Mutations in a minibinder against flagellar protein FlgN

The target was flagellar protein FlgN from Nitrospirota.

Target sequence: MDGQVPIVNASISLEQLPLILARESAHCDLLAQNIVQERDAIKRMALGDFLSINQSRISILESLHQLKDELDLLLDDLAHTYQVPLSNRTLTDILHRVQSPQAEVILAQYERLAEKVRAVKQDIAVNQVLIHSVQSFLVRALESHRQALPEGDLYSESGSRQQQHVPAAVIRRRG

Starting binder sequence: MSDDLIEDIIEADLEYTKRILKLILKIIDEIIEILKSDKNPDSPETRELLDELLTIKGIIKKILEKIKKKLR

Predicted structure:
Amino acid sequence: MDGQVPIVNASISLEQLPLILARESAHCDLLAQNIVQERDAIKRMALGDFLSINQSRISILESLHQLKDELDLLLDDLAHTYQVPLSNRTLTDILHRVQSPQAEVILAQYERLAEKVRAVKQDIAVNQVLIHSVQSFLVRALESHRQALPEGDLYSESGSRQQQHVPAAVIRRRG
Amino acid sequence: MSDDLIEDIIEADLEYTKRILKLILKIIDEIIEILKSDKNPDSPETRELLDELLTIKGIIKKILEKIKKKLR
């Protein structure tokens, strides 16, 4: 019973692999949602929301890092069981050595995860293009603030000065 | 040895996040300098905006520090 059954350990690792990959996929969905929310916050010039969204993304990335570590442990177990060379220890290399219907299902699952990862990376690239819009809007908002402070009171209708929160409005103005 | 797929997306997201936050921090610093050079730098409205920007700057710096620690 004691430790001379590598096949038993490999069976446990093969059972756990699809669960880890599913959790990685779910966290990639959270990343995709986060990136879309960031895009919206940038367009609205909502800097407070933008910062909160970035803090949330760090938490998602922390979880993905932990899942990656768990995956590596499972892959190490399988690589030792199937005597995979250290130079050829990708998930794909290891599972090709396993040669079971279970391994084929996991490989297909991994391919779907890879497509999802590529889609998230494309969403990041879209947001990188929008960063210049954030810079432009902040500069224009500040120029409006300079002109509005002492002279903005002269534009007041009906004397509603307390309703003109120029510093906050400048930060929250759309570009 | 390891699955590069997840590590690649983590690294890409952290680098993107770091880059955009550093750019926003730079823009905030430029705005702060403009406000300090304003015609009425001691006005309550200017002081309130300056305080808000310094608070946002502090939040960004905390996020950047968190990113640096997680990459260890």

All structures and binding outcomes described here were computed predictions, and none was measured experimentally.

Trial 1. Binder leucine 49, which touched target Ile171, was mutated to tyrosine. Predicted binding was about the same, and the starting design was retained. The tyrosine hydrogen-bonded to the backbone of target Leu142 and met His145, Arg146 and Leu149. However, the binder shifted and lost contacts with target Tyr110, Lys68 and Leu61, which may have offset the gains.

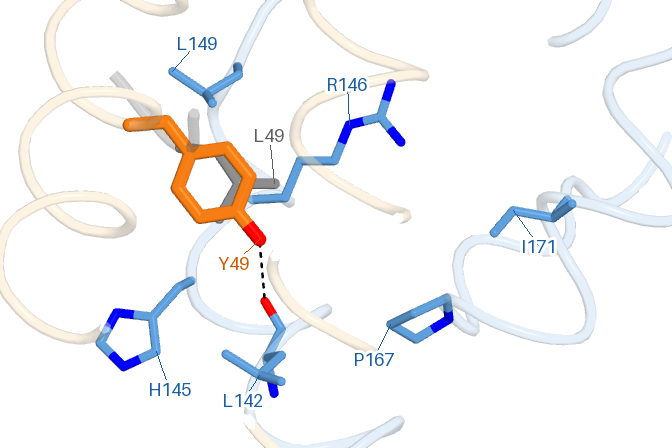
Leucine 49 (gray) to tyrosine (orange), with target residues including Leu142, His145, Arg146 and Ile171 in blue. Dashes in these pictures mark polar contacts in a single prediction; the discussion ignores those that don't recur across predictions.

Trial 2. The binder received three mutations: isoleucine 6 to glycine, isoleucine 9 to valine and lysine 70 to isoleucine. Ile6 had touched target Glu24, Leu64 and Lys68; Ile9, target Val117, Val120 and Lys121; and Lys70, target Glu62. Predicted binding weakened, and the set was dropped. The binder could not be placed reliably. Glycine removes side-chain packing and tends to destabilize helices, making it a plausible but unisolated cause.

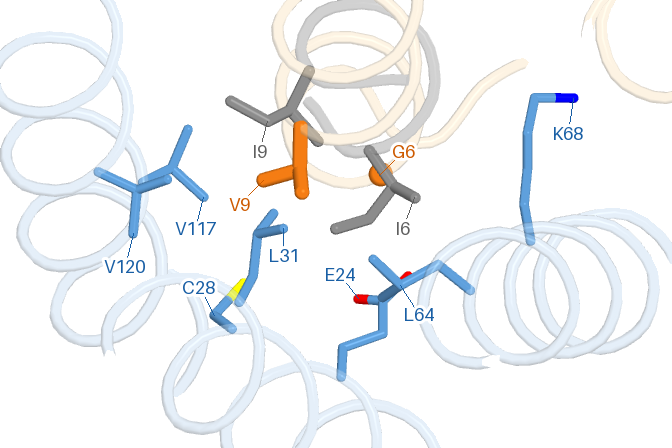
Isoleucine 6 to glycine and isoleucine 9 to valine, with target Glu24, Leu64, Val117 and Val120.

Trial 3. Binder tyrosine 16 was mutated to phenylalanine. The tyrosine had hydrogen-bonded to target Glu38 and lain against Arg57, Ile124, Asn127 and Gln128. Predicted binding was weaker, so tyrosine stayed. The binder's position became uncertain. Since only the hydroxyl was removed, its bond to target Glu38 probably helped anchor the first helix.

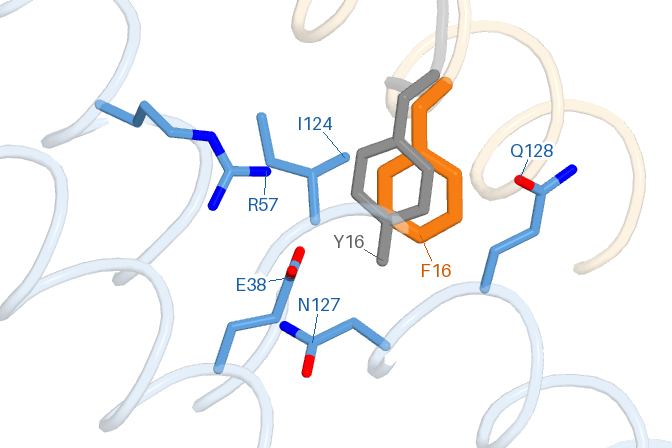
Tyrosine 16 to phenylalanine, with target Glu38, Arg57 and Ile124.

Trial 4. Binder threonine 17, hydrogen-bonded to target Arg57, was mutated to serine. Predicted binding hardly changed, and threonine was retained. Serine made the same bond, suggesting that the methyl group was dispensable.

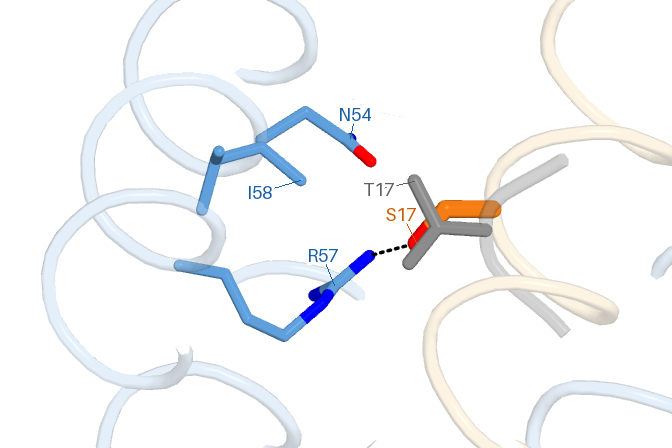
Threonine 17 to serine, with target Asn54, Arg57 and Ile58.

Trial 5. Binder isoleucine 6, which sat against target Glu24, Leu64 and Lys68, was mutated to tyrosine. Predicted binding was much weaker, and the mutation was discarded. No reliable arrangement of the complex emerged. The bulky ring may not have fitted a site suited to a compact aliphatic side chain.

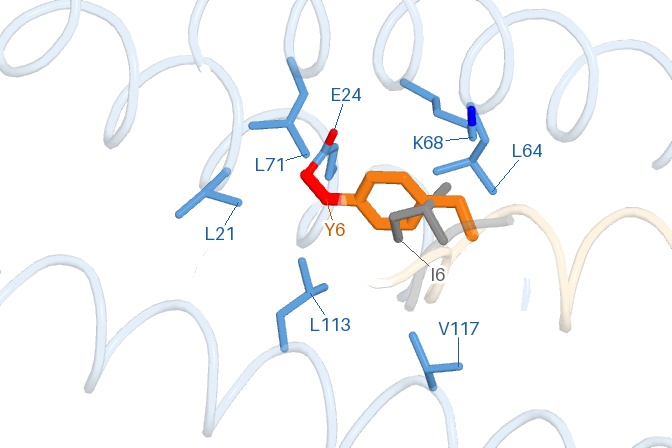
Isoleucine 6 to tyrosine, with target Glu24, Leu64 and Lys68.

Trial 6. Isoleucine 34, late in the binder's first helix and only grazing target Arg146, was mutated to valine. Predicted binding was stronger, making this the best design so far. Valine had no persistent target contact, although far along the helix binder Glu7 met target Lys68 and binder Asp8 formed a salt bridge with target Lys121. The local contacts did not explain the gain.

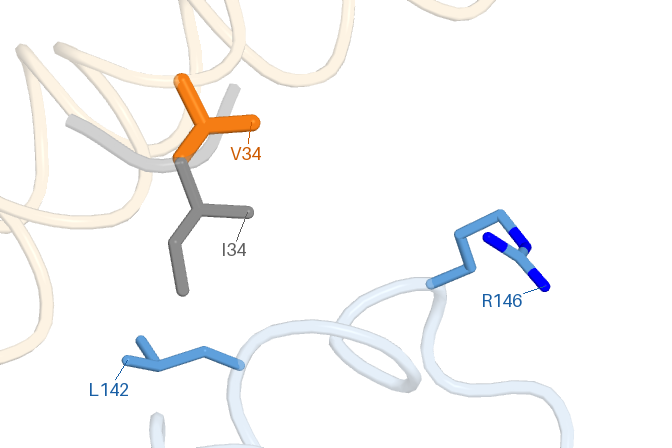
Isoleucine 34 to valine, with target Leu142 and Arg146.

Trial 7. Binder isoleucine 10, which rested on target Leu64 and His65, was mutated to threonine. The result was far weaker predicted binding than for the best design so far, and isoleucine stayed. The binder's placement was unreliable, possibly because the smaller, more polar threonine covered target Leu64 poorly.

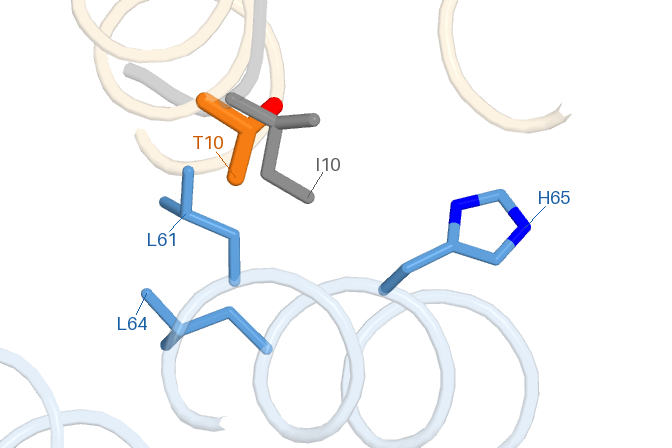
Isoleucine 10 to threonine, with target Leu61, Leu64 and His65.

Trial 8. Aspartate 42, in the loop between the binder's helices and without lasting target contact, was mutated to tyrosine. Predicted binding remained similar, and the mutation was not kept. Tyrosine also made no lasting contact, which probably explained the tolerance, although the salt bridge from binder Asp8 was lost.

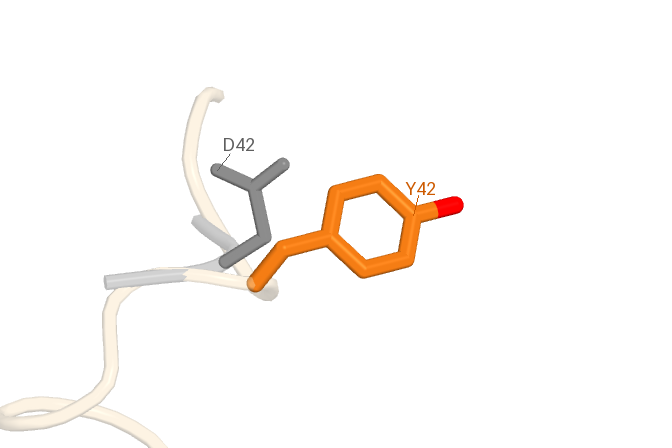
Aspartate 42 to tyrosine, with the earlier binder overlaid on the new pose and no target residue near enough to draw.

Trial 9. Three binder mutations were combined: methionine 1 to valine, isoleucine 9 to proline and leucine 23 to threonine. Met1 had contacted target Leu75, Asp76, Arg89 and Ile94; Ile9, target Val120 and Lys121; and Leu23, marginally, target Ile131. Predicted binding weakened greatly, and none was kept. In a shifted complex, Val1 retained target Leu75 and Arg89, Pro9 retained only target Lys121, and Thr23 met target Gln135. Proline may have distorted the first helix, but its effect was not isolated.

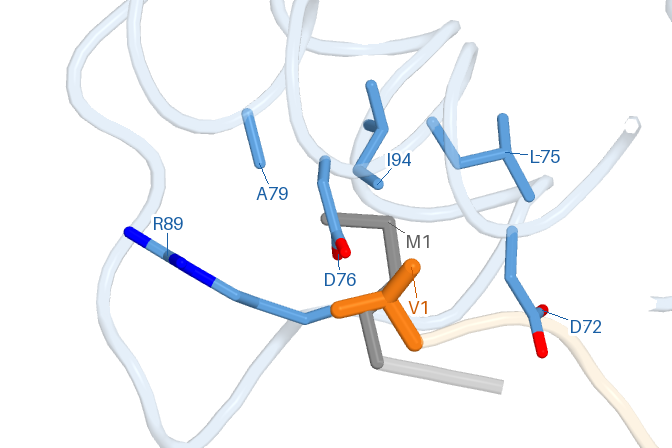
Methionine 1 to valine, with target Leu75, Asp76, Arg89 and Ile94.

Trial 10. Binder tyrosine 16 was mutated to tryptophan, isoleucine 28 to valine and isoleucine 59 to lysine. The old residues had, respectively, hydrogen-bonded to target Glu38, brushed Leu142 and leaned on Leu51. Predicted binding was much weaker, and all three were dropped. Trp16 touched only target Ile124 and Gln128, Val28 had no stable contact, and Lys59 still reached target Leu51. Binder Thr17 also lost its hydrogen bond. Losing the bond to target Glu38 probably contributed, consistent with trial 3, though the other mutations may have mattered too.

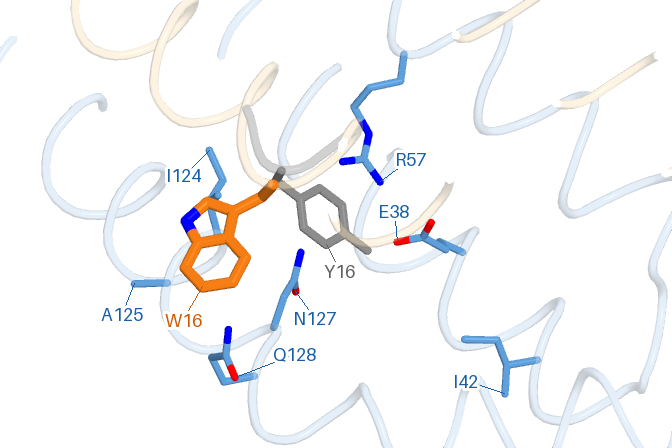
Tyrosine 16 to tryptophan, with target Glu38, Arg57, Ile124 and Gln128.

Trial 11. Binder serine 2, lightly touching target Asp72, was mutated to arginine. There was little change in predicted binding, and serine stayed. Arginine formed salt bridges with target Asp72 and Asp76 and a hydrogen bond to the Arg89 backbone. The cost of ordering and desolvating a flexible terminus may have cancelled their benefit.

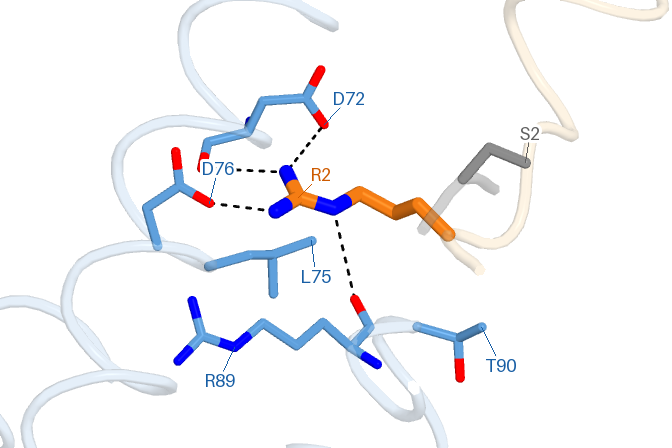
Serine 2 to arginine, with the earlier binder overlaid on the new pose beside target Asp72, Asp76 and Arg89.

Trial 12. Binder leucine 49, which lacked a consistent target contact in the best design so far, was mutated to glutamine. Predicted binding became weaker, so leucine remained. Glutamine only skimmed target His145, Leu149 and Val166, and among other rearrangements binder Tyr16 lost contact with target Ile124. Given that tyrosine had been tolerated, this position may prefer a sizeable nonpolar surface.

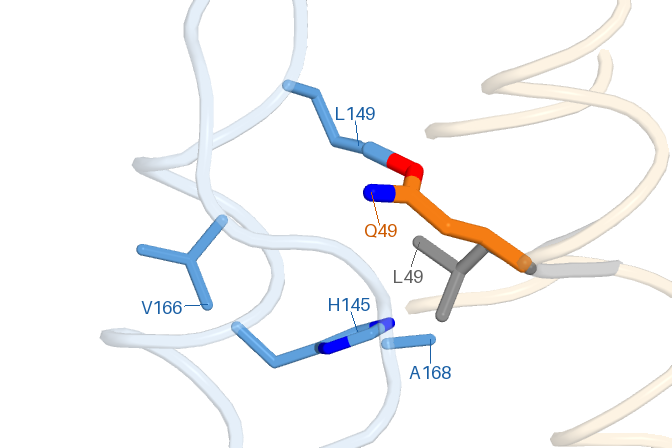
Leucine 49 to glutamine, with the earlier binder overlaid on the new pose beside target His145, Leu149 and Val166.

Trial 13. Binder leucine 14, which lay against target Leu61, was mutated to phenylalanine. Much weaker predicted binding followed, and the mutation was discarded. The ring touched both Ile58 and Leu61 of the target, but the binder moved, suggesting that the extra bulk could not fit the previous arrangement.

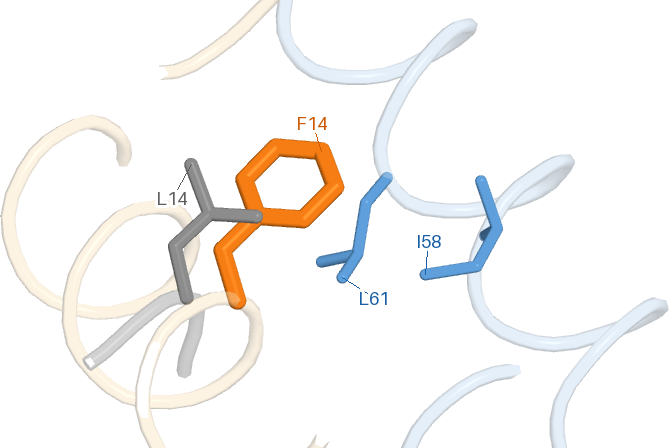
Leucine 14 to phenylalanine, with target Ile58 and Leu61.

Trial 14. Binder leucine 5, nestled among target Tyr110, Leu113, Ala114 and Val117, was mutated to arginine. Predicted binding weakened sharply, and leucine was retained. Arginine only grazed target Val117, the binder shifted, and its Ile6 lost target Glu24 and Lys68. This largely nonpolar patch probably could not accommodate a charge.

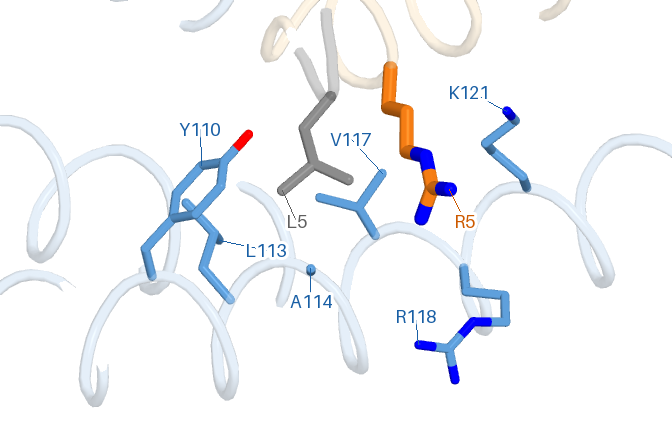
Leucine 5 to arginine, with target Tyr110, Leu113, Ala114 and Val117.

Trial 15. Binder alanine 12 was mutated to threonine, isoleucine 63 to methionine and lysine 70 to isoleucine. Ala12 had brushed target Ile124 and Gln128, Ile63 had touched target Gln55, and Lys70 had met target Glu62 and His65. Predicted binding strengthened, and all three joined Val34 in the best design so far. Thr12 kept the same faint contacts, Met63 spanned target Asn54, Gln55 and Ile58, and Ile70 touched target Glu62. Flexible methionine may have seated the second helix better, but no single mutation could be credited.

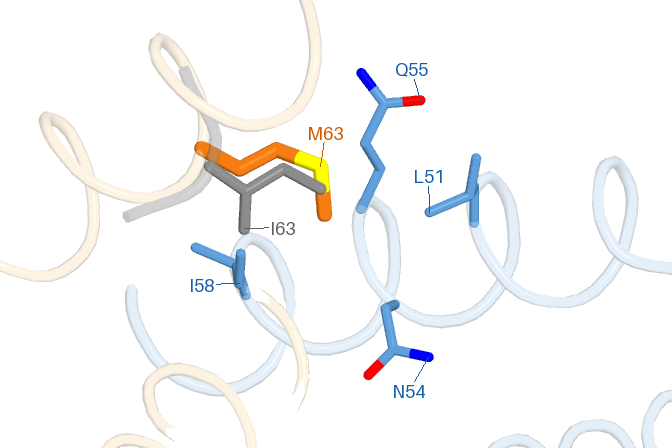
Isoleucine 63 to methionine, with target Asn54, Gln55 and Ile58.

Trial 16. Binder serine 2, which now touched target Tyr110 and hydrogen-bonded to it through the binder backbone, was mutated to tyrosine. Predicted binding was essentially unchanged, and serine stayed. Tyrosine preserved both interactions. As with arginine earlier, the side chain here appeared to matter little.

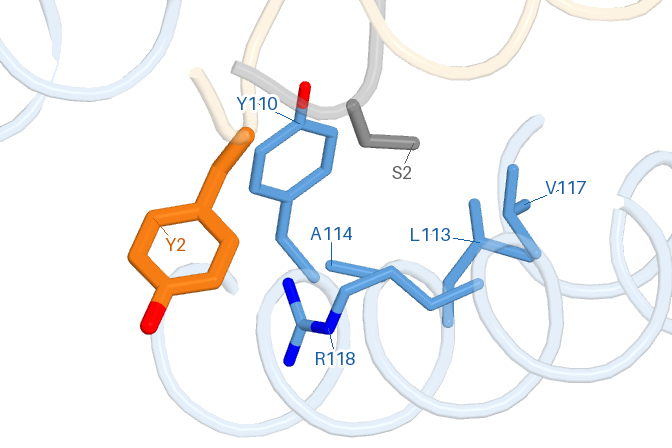
Serine 2 to tyrosine, with target Tyr110, Leu113 and Ala114.

Trial 17. Binder aspartate 13, which formed a salt bridge with target Arg57 and touched Leu61 and Ile124, was mutated to alanine. Predicted binding was stronger, and this became the best design so far. Alanine touched only target Leu61, while binder Leu5 regained target Tyr110 amid other contact changes. Holding a carboxylate between hydrophobic residues may have cost more than the salt bridge returned, and alanine also favors helices.

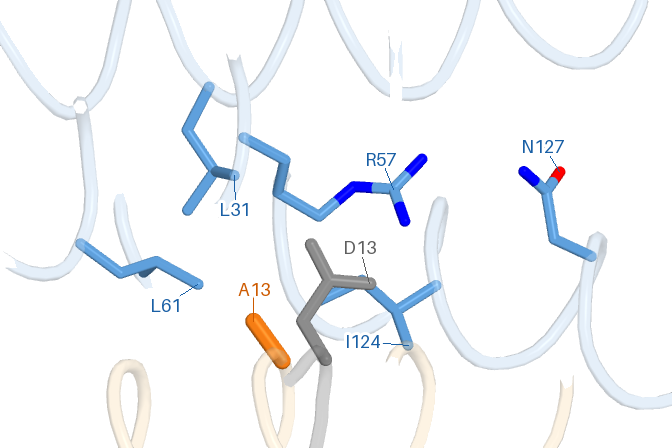
Aspartate 13 to alanine, with target Arg57, Leu61 and Ile124.

Trial 18. Binder isoleucine 9, in contact with target Leu31, Val117, Val120 and Lys121, was mutated to valine. Predicted binding held about level, and isoleucine was retained. Valine still reached target Val117 and Val120, which apparently sufficed. This further implicated glycine 6 in trial 2, although the surrounding sequence differed.

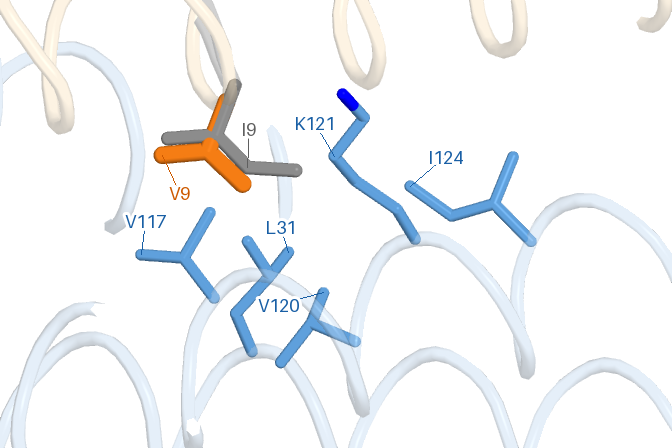
Isoleucine 9 to valine, with target Leu31, Val117, Val120 and Lys121.

The best design overall came from trial 17, and its predicted binding was much stronger than that of the starting design, with a confidently modelled interface. It carried alanine 12 to threonine, aspartate 13 to alanine, isoleucine 34 to valine, isoleucine 63 to methionine and lysine 70 to isoleucine.

Final binder sequence: MSDDLIEDIIETALEYTKRILKLILKIIDEIIEVLKSDKNPDSPETRELLDELLTIKGIIKKMLEKIKKILR

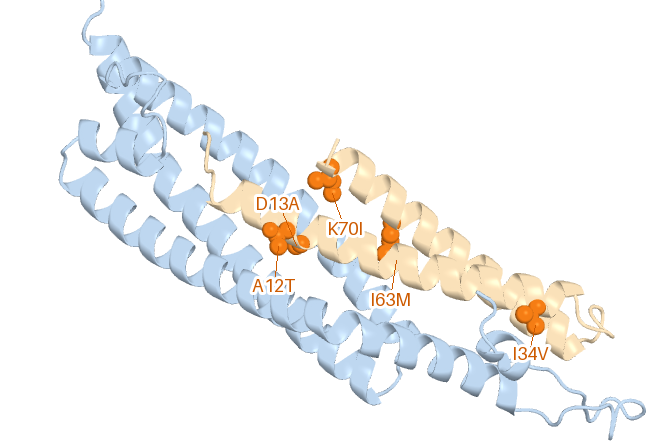
The final complex, with the target pale blue, the binder pale orange and the mutated side chains as orange spheres.

Overall, the predictions favored an aliphatic face on the binder's first helix: Leu5 against target Tyr110 to Val117, Ile6 and Ile10 against target Leu64, isoleucine or valine at position 9 against target Val117 and Val120, and Leu14 against target Leu61. At binder position 13, small, neutral alanine was preferred to aspartate despite the latter's salt bridge. Polar anchoring came from binder Tyr16, bonded to target Glu38, and threonine or serine at position 17, bonded to target Arg57. On the second helix, Met63 and Ile70 were favored as a set with Thr12, while the benefit of binder Val34 remained unexplained.

The predictions argued against a charge at binder position 5, aromatic bulk at 6 or 14, polar threonine at 10, glutamine at 49, replacement of Tyr16 and, less certainly, glycine or proline in the first helix. Extra contacts at peripheral positions 2 and 49 brought no predicted gain, so a close fit along the first helix appeared to matter more.